User: The target is an HPt domain-containing protein from Vibrio: MLDFNTIKAMVDNDEDVIMVLLATYLEDYGDCVDKITTLVESHDWHELFLFSHSLKGTLKIIGENSVTQRLENIEHAARQNQAPLNEDLEHAKSELAAIQSQIQHYLANENAYE
The starting design is a 79-residue minibinder: DDDDLDDDIEDIVKFFQRVIDRLESAMAAAAAAAAASDDDDDGDSARRKRRKLRRLRRVMPKIKRIMEKMLLEFIEESQ

Computed backbone of the complex, before any changes:
């Protein structure tokens, strides 16, 4: 899950900066659970490696440190042309969905102009 | 190369470039919306659109500073 205290500290509590960073994440990765599911079902390990590496790197930048551990395991298995462990996949999909909900709620609250 | 520091630098640059690209697109759209204000709009609507554009323009240099700060922090940790 995202830690908004960590994010706020990174940007000196500038809510406009947070909004832009999180909106960019949503645009790039809003479908990430579906993307991971499709890549695993098609056994497309090379693309799963590239996608999970990119997603992990972006989440690290915005201060996430839980699902990034699952993504590292997924990335490693995919790099070895192996299916990731089901445990890692299920936890990653659940946490990524929660992160998406956090961001969507944050952005909905920030859209209230005066 | 498989160096973790090089990967982290590359990830930071790629993400912030996408943020900058998205900001530039949003500023262009806001400028177009402000220029195309409908005759039915009152002055409050036009002012809100211009305020949004000004907010976006102020955010861009902050994004660039945050990227530079993160890159410097990684470089310092590697020394």
């Amino acid at each position: 899950m995202l830690d908004f205290n960590t994010i706020k500290a990174m940007v000196d509590n500038d809510e406009d900066v947070i909004m832009v960073l999180l909106a960019t994440y949503l645009e790039d990765y809003g479908d990430c659970v579906d993307k991971i599911t499709t890549l695993v079902e098609s056994h497309d390990w090379h693309e799963l490696f590239l996608f999970s590496h990119s997603l992990k790197g972006t989440l690290k930048i915005i201060g996430e440190n839980s699902v990034t551990q699952r993504l590292e395991n997924i990335e490693h298995a995919a790099r070895q042309n192996q299916a990731p462990l089901n445990e890692d996949l299920e936890h990653a999909k659940s946490e990524l969905a929660a992160i998406q909900s956090q961001i969507q709620h944050y952005l909905a609250n920030e859209n209230a102009y005066e | 190369d498989d160096d973790d520091l090089d990967d982290d630098i590359e990830d930071i640059v790629k993400f912030f470039q996408r943020v900058i690209d998205r900001l530039e697109s949003a500023m262009a759209a806001a400028a177009a919306a402000a220029a195309a204000s409908d005759d039915d709009d009152d002055g409050d609507s036009a002012r809100r659109k211009r305020r949004k554009l000004r907010r976006l323009r102020r955010v861009m240099p902050k994004i660039k500073r945050i990227m530079e700060k993160m890159l410097l922090e990684f470089i310092e940790e590697s020394q």
Where do they meet?

Reply: Two binder helices cover a mostly helical target patch, with hydrophobic Val17, Val20, Leu21 and Ile61 bordered by acidic Asp14, Asp16, Glu27 and Asp28. All structures and binding outcomes here are computed, not measured.

User: Choose a label, beneficial, detrimental or neutral, for serine in place of binder Ile12, leucine in place of Val19 and phenylalanine in place of Arg22.

Reply: Strongly detrimental, by prediction. These first-helix positions originally touch target Ile61, Leu21 and Thr24, and Arg22 pairs with target Glu27. The variant has no reliable placement, so the cause is unclear, and the starting design remains the reference.

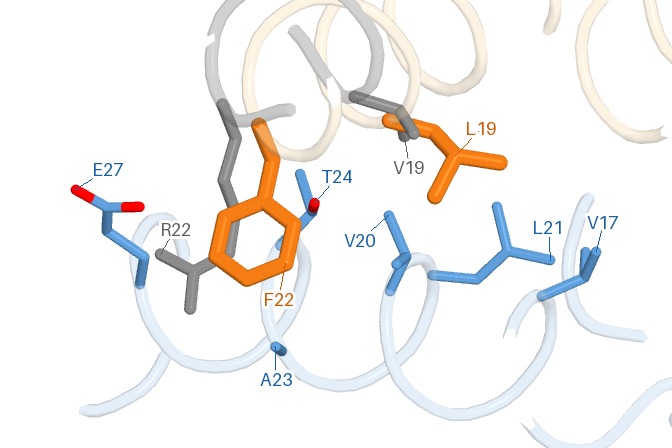
Binder Phe22 and Leu19, overlaid on the earlier pose near target Leu21, Thr24 and Glu27, with old side chains gray, new ones orange and target residues blue. Here and below, any dashes link polar atoms that lie close in one sampled model; the text goes by what most predictions agree on, which may be fewer bonds.

User: With alanine in place of both Val19 and Val59, and glutamine in place of Met70, is the binder worth synthesizing?

Reply: Likely yes: predicted binding improves, making this the reference. Ala19 still touches target Thr24, while Ala59, on the second helix, only grazes target Asp16 and Val17. Gln70 hydrogen-bonds to the backbone of target Ile61, and binder Ile63 shifts from target Leu21 to Val17 and Val20. Smaller side chains may let the helices settle differently, though no change is isolated.

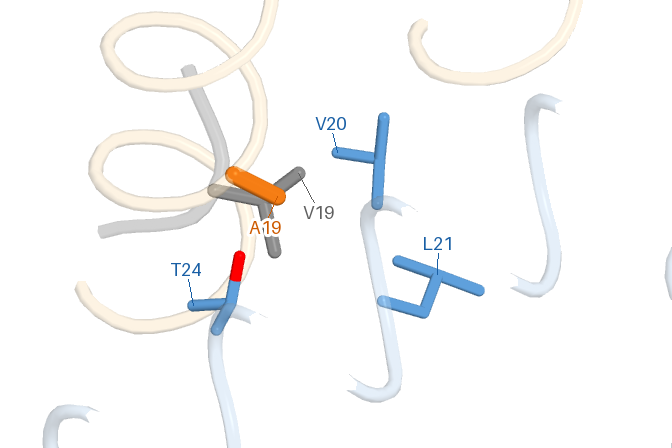
Alanine in place of binder Val19, near target Val20, Leu21 and Thr24.

User: Rate serine in place of binder Phe16: helps, hurts or neutral?

Reply: It hurts badly in the model. The ring lies against target Leu21 and Ile61, whereas serine makes no lasting contact. A small polar group probably leaves that greasy surface uncovered.

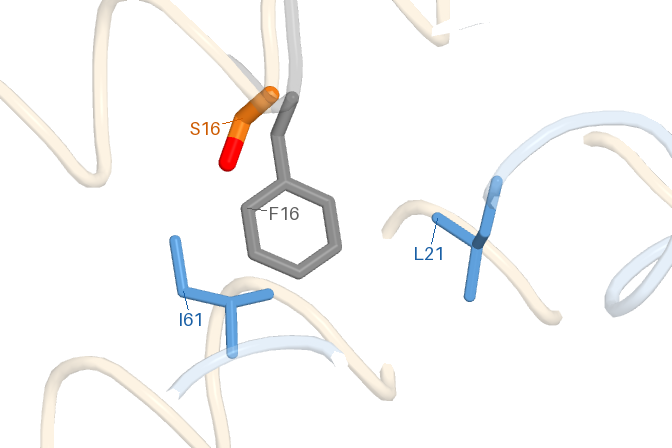
Serine in place of binder Phe16, with target Leu21 and Ile61.

User: Does the binder fit better with glutamate in place of Ala19, lysine in place of Arg55 and valine in place of Ile63?

Reply: No, predicted binding worsens sharply, and no dependable pose emerges. In the reference, these positions meet target Thr24, Asp16 and the Val17–Val20 pair, respectively. Burying an acid at position 19 could be costly, but any of the changes may contribute.

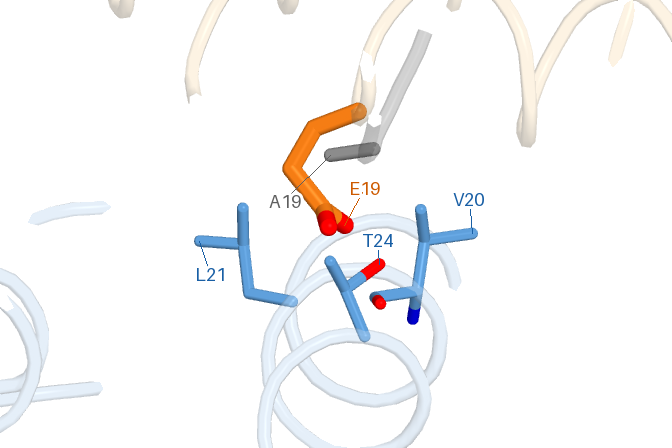
Binder Glu19, overlaid on the earlier pose near target Val20, Leu21 and Thr24.

User: Would arginine in place of binder Leu23 hurt binding?

Reply: Yes, it's predicted to hurt a great deal. Arginine keeps leucine's contact with target Val20, adding a hydrogen bond to target Thr24 and a salt bridge to Glu27. Neighboring binder Arg22 rearranges. The added contacts don't explain the loss; perhaps partly burying a charge costs more than they return.

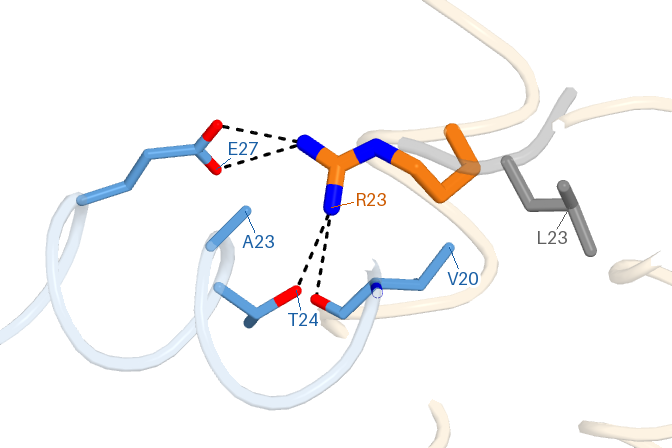
Arginine in place of binder Leu23, with target Val20, Thr24 and Glu27.

User: Assess whether isoleucine in place of binder Asp11 damages binding.

Reply: It doesn't; predicted binding improves, and this becomes the reference. Aspartate only brushes target His53 and Ser54, while isoleucine rests against both and Gly57. Glycine leaves the helix surface exposed, which probably suits a branched hydrophobic partner.

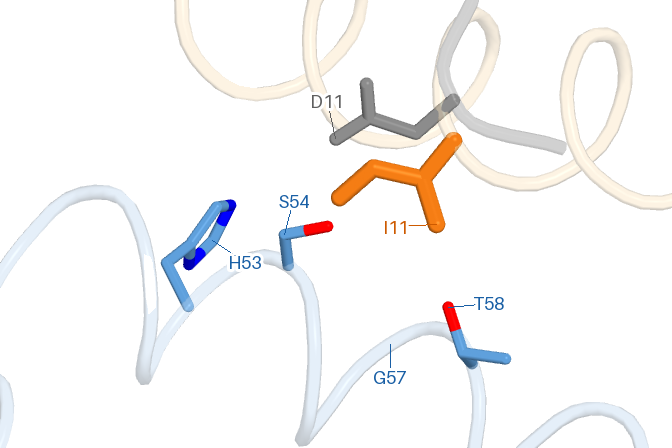
Isoleucine in place of binder Asp11, with target His53, Ser54 and Gly57.

User: Which label fits methionine in place of binder Phe15, lysine in place of Arg55 and glutamate in place of Gln70?

Reply: Severely detrimental, as modelled, with no trustworthy pose. In the reference, Phe15 nestles among target Leu21, Thr24, Tyr25, Thr58, Ile61 and Ile62. Methionine may fill that space poorly, and glutamate lacks the amide that lets Gln70 donate a backbone hydrogen bond. Arg55's pairing with target Asp16 is also at stake.

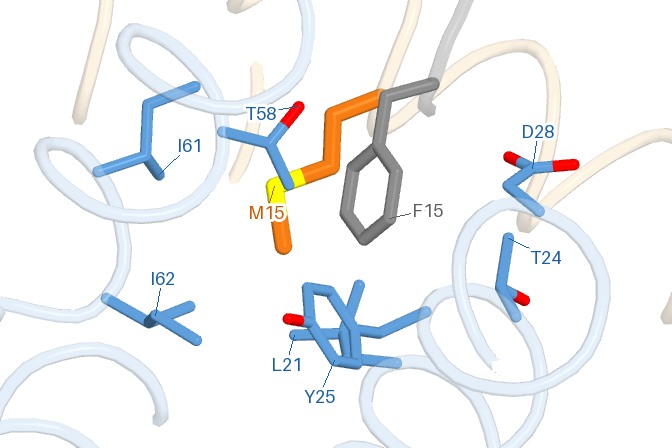
Methionine in place of binder Phe15, with target Leu21, Tyr25, Thr58 and Ile61.

User: Is a binder with arginine in place of Asp7, lysine in place of Arg18 and methionine in place of Ala26 worth making?

Reply: Yes, it's expected to bind better and becomes the reference. Met26 reaches target Met19 and Val20, which alanine doesn't. Lys18 preserves the salt bridge to target Asp28, and Arg7 leans more fully on target His53, despite the like charge of target Arg79 nearby. Broader coverage may explain the gain, but the changes share the credit.

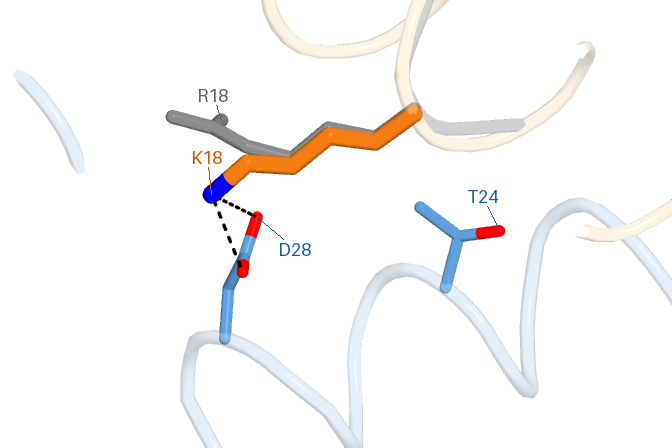
Lysine in place of binder Arg18, with target Thr24 and Asp28.

User: How do you rate valine in place of binder Leu23, alanine in place of Ser37 and glutamate in place of Met67?

Reply: Neutral, by prediction, so the reference stands. Valine retains the contact with target Val20, and positions 37 and 67 don't engage the target before or after. Position 23 seems to accept a smaller hydrophobic residue.

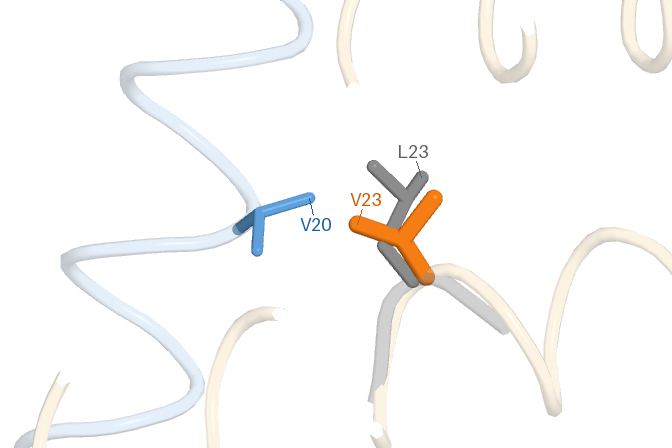
Valine in place of binder Leu23, with target Val20.

User: Does complementarity improve with valine in place of both binder Leu23 and Ile63, plus isoleucine in place of Lys62?

Reply: No, modelled binding is about unchanged. Binder Ile62 gives up lysine's salt bridge to target Asp14 but reaches target Val11, while Val63 keeps target Val17 and loses Val20. The gains and losses may cancel.

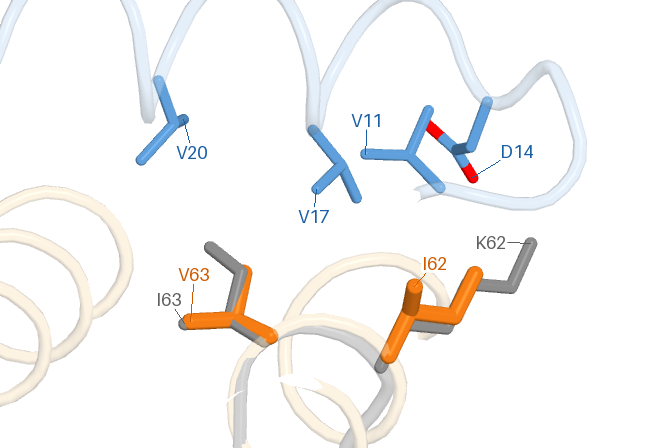
Isoleucine in place of binder Lys62 and valine in place of Ile63, with target Val11, Asp14, Val17 and Val20.

User: Would it hurt to put methionine in place of binder Phe15, histidine in place of Arg22 and tryptophan in place of Arg55?

Reply: Yes, the predicted loss is large, and the binder finds no convincing position. The changes remove the central ring and the arginines that pair with target Glu27 and Asp16. Both Met15 variants also alter Arg55, so those effects can't be separated.

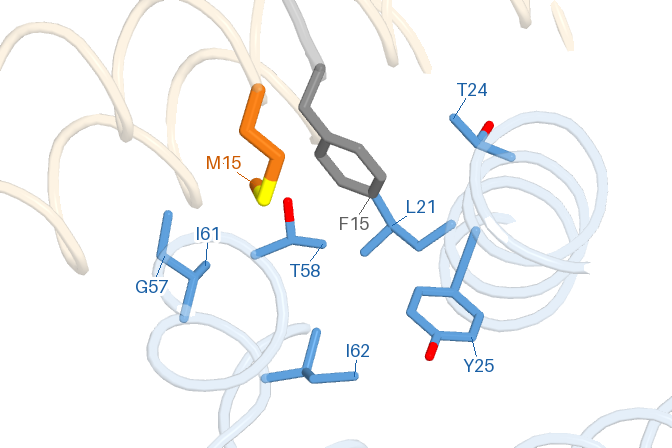
Methionine in place of binder Phe15, with target Leu21, Thr24, Ile61 and Ile62.

User: Is binding damaged by glycine in place of binder Ser25, glutamate in place of Asp38 and glutamine in place of Glu73?

Reply: It isn't; predicted binding is stable. None of these positions holds a contact with the target in either design, which probably explains the tolerance.

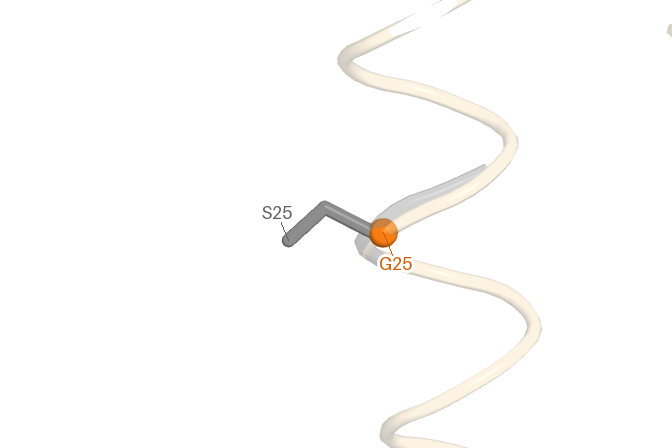
Glycine in place of binder Ser25, with no target residue close enough to draw.

User: Label the step that puts valine in place of binder Ile11, Ala19 and Ile63.

Reply: Neutral in the model. Val11 keeps target Ser54 and Gly57 but loses His53, and Val63 again loses target Val20. Val19 adds target Val20 and Leu21, possibly compensating. Alanine therefore doesn't appear essential at position 19.

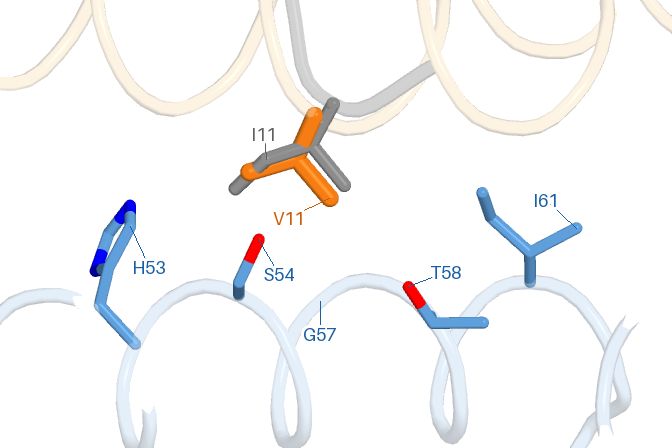
Valine in place of binder Ile11, with target His53, Ser54 and Gly57.

User: Should I synthesize the binder with tyrosine in place of Phe16, lysine in place of Leu23 and isoleucine in place of Ala59?

Reply: No, it's predicted to bind far worse. Tyr16 keeps target Leu21 and Ile61, but Lys23 loses target Val20. Ile59 presses against target Asp16, Val17 and Val20, while binder Met26 loses its contacts. Bulk at 59 may prop the helices away, and charge at 23 is suspect given the arginine result.

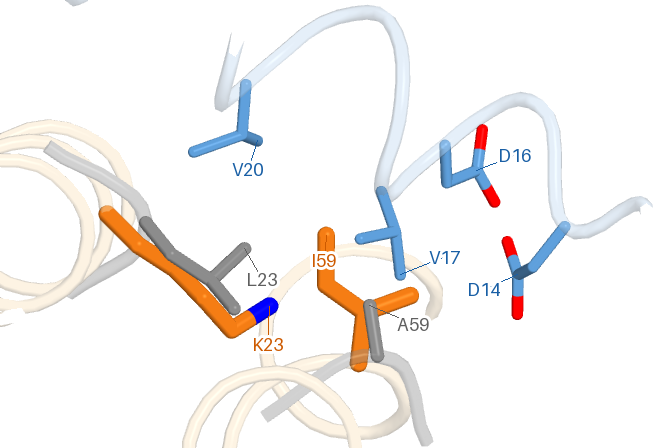
Isoleucine in place of binder Ala59 and lysine in place of Leu23, with target Asp16, Val17 and Val20.

User: Rate lysine in place of binder Ile12, tyrosine in place of Phe16 and methionine in place of Ala19.

Reply: Together they hurt predicted binding. Lys12 and Tyr16 still touch target Ile61, but Tyr16 loses target Leu21. Met19 spreads onto target Val20 and Leu21, and binder Gln70 loses its hydrogen bond. Crowding, or polar groups beside target Ile61, could be responsible.

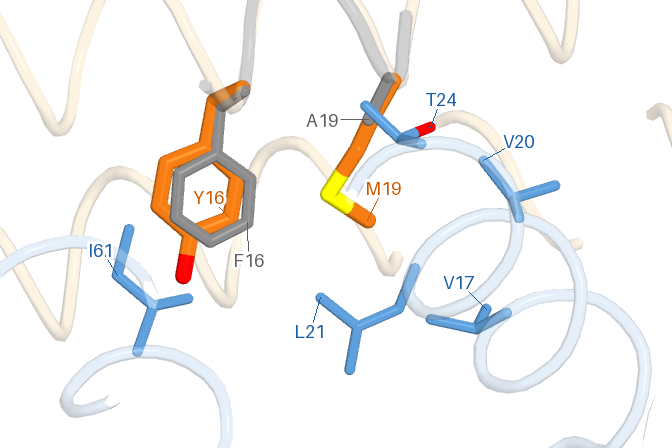
Methionine in place of binder Ala19 and tyrosine in place of Phe16, with target Val20, Leu21, Thr24 and Ile61.

User: Is the fit improved by tyrosine in place of binder Ile11, threonine in place of Ala59 and methionine in place of Gln70?

Reply: No, computed binding falls steeply. Tyr11 loses target Gly57, Thr59 bears more heavily on target Asp16 and Val17, and Met70 trades the hydrogen bond to target Ile61 for contact with Met10. Tyrosine may be too big for its shallow site, though this step doesn't isolate it.

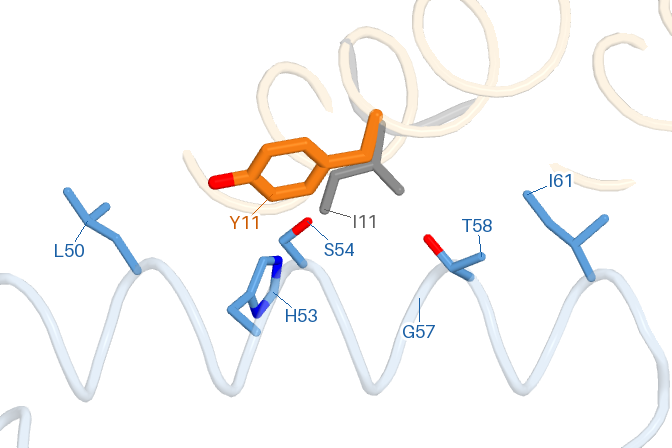
Tyrosine in place of binder Ile11, with target His53, Ser54 and Gly57.

User: Would arginine in place of both binder Lys52 and Lys62, with serine in place of Leu56, hurt?

Reply: Yes, it's predicted to hurt. Arg62 preserves the salt bridge to target Asp14, but Arg52 loses the one to target Glu114, and Ser56 only skims target Asp16, where leucine rests. Those losses are the likelier causes.

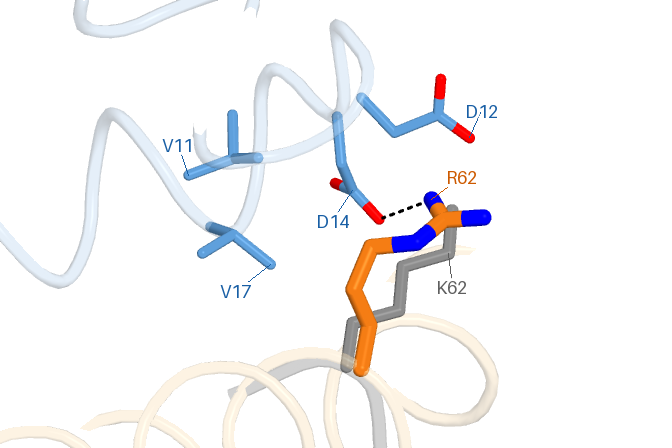
Arginine in place of binder Lys62, with target Asp14 and Val17.

User: Assess whether histidine in place of binder Lys14 damages binding.

Reply: It doesn't; modelled binding holds steady. Lysine has no lasting target contact, and histidine merely brushes target Asp28, apparently too lightly to matter.

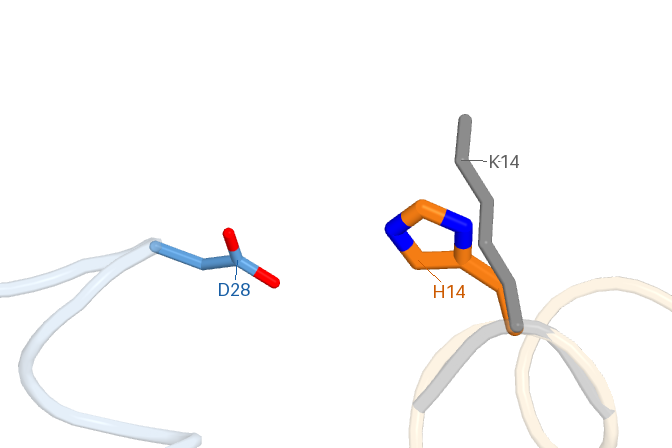
Histidine in place of binder Lys14, with target Asp28.

User: Which design comes out best?

Reply: The reference carrying Arg7, Ile11, Lys18, Ala19, Met26, Ala59 and Gln70 has a confidently modelled interface and is predicted to bind far better than the start: DDDDLDRDIEIIVKFFQKAIDRLESMMAAAAAAAAASDDDDDGDSARRKRRKLRRLRRAMPKIKRIMEKQLLEFIEESQ

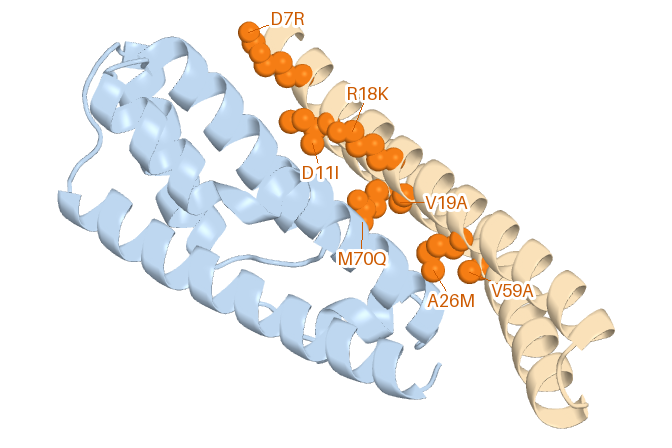
The final complex, with the target pale blue, the binder pale orange and side chains that differ from the start as orange spheres.

User: What does this target want from a binder?

Reply: The predictions favor a hydrophobic center, with binder Phe15 and Phe16 over target Leu21 and Ile61. They favor isoleucine or valine at binder position 11 against target Gly57, and leucine or valine at 23 against target Val20. Single changes support the preferences at 11, 16 and 23.

Grouped changes suggest alanine or valine at binder position 19, alanine at 59, methionine at 26 and glutamine at 70. Around the rim, the best model pairs binder Lys18, Arg22, Lys52 and Arg55 with target Asp28, Glu27, Glu114 and Asp16, while the salt bridge from binder Lys62 appears replaceable.

The predictions argue against a small polar residue at binder position 16 and positive charge at 23, and less firmly against bulk at 11, 19 or 59 and replacing Phe15 or Arg55. Extra contacts alone don't ensure better predicted binding.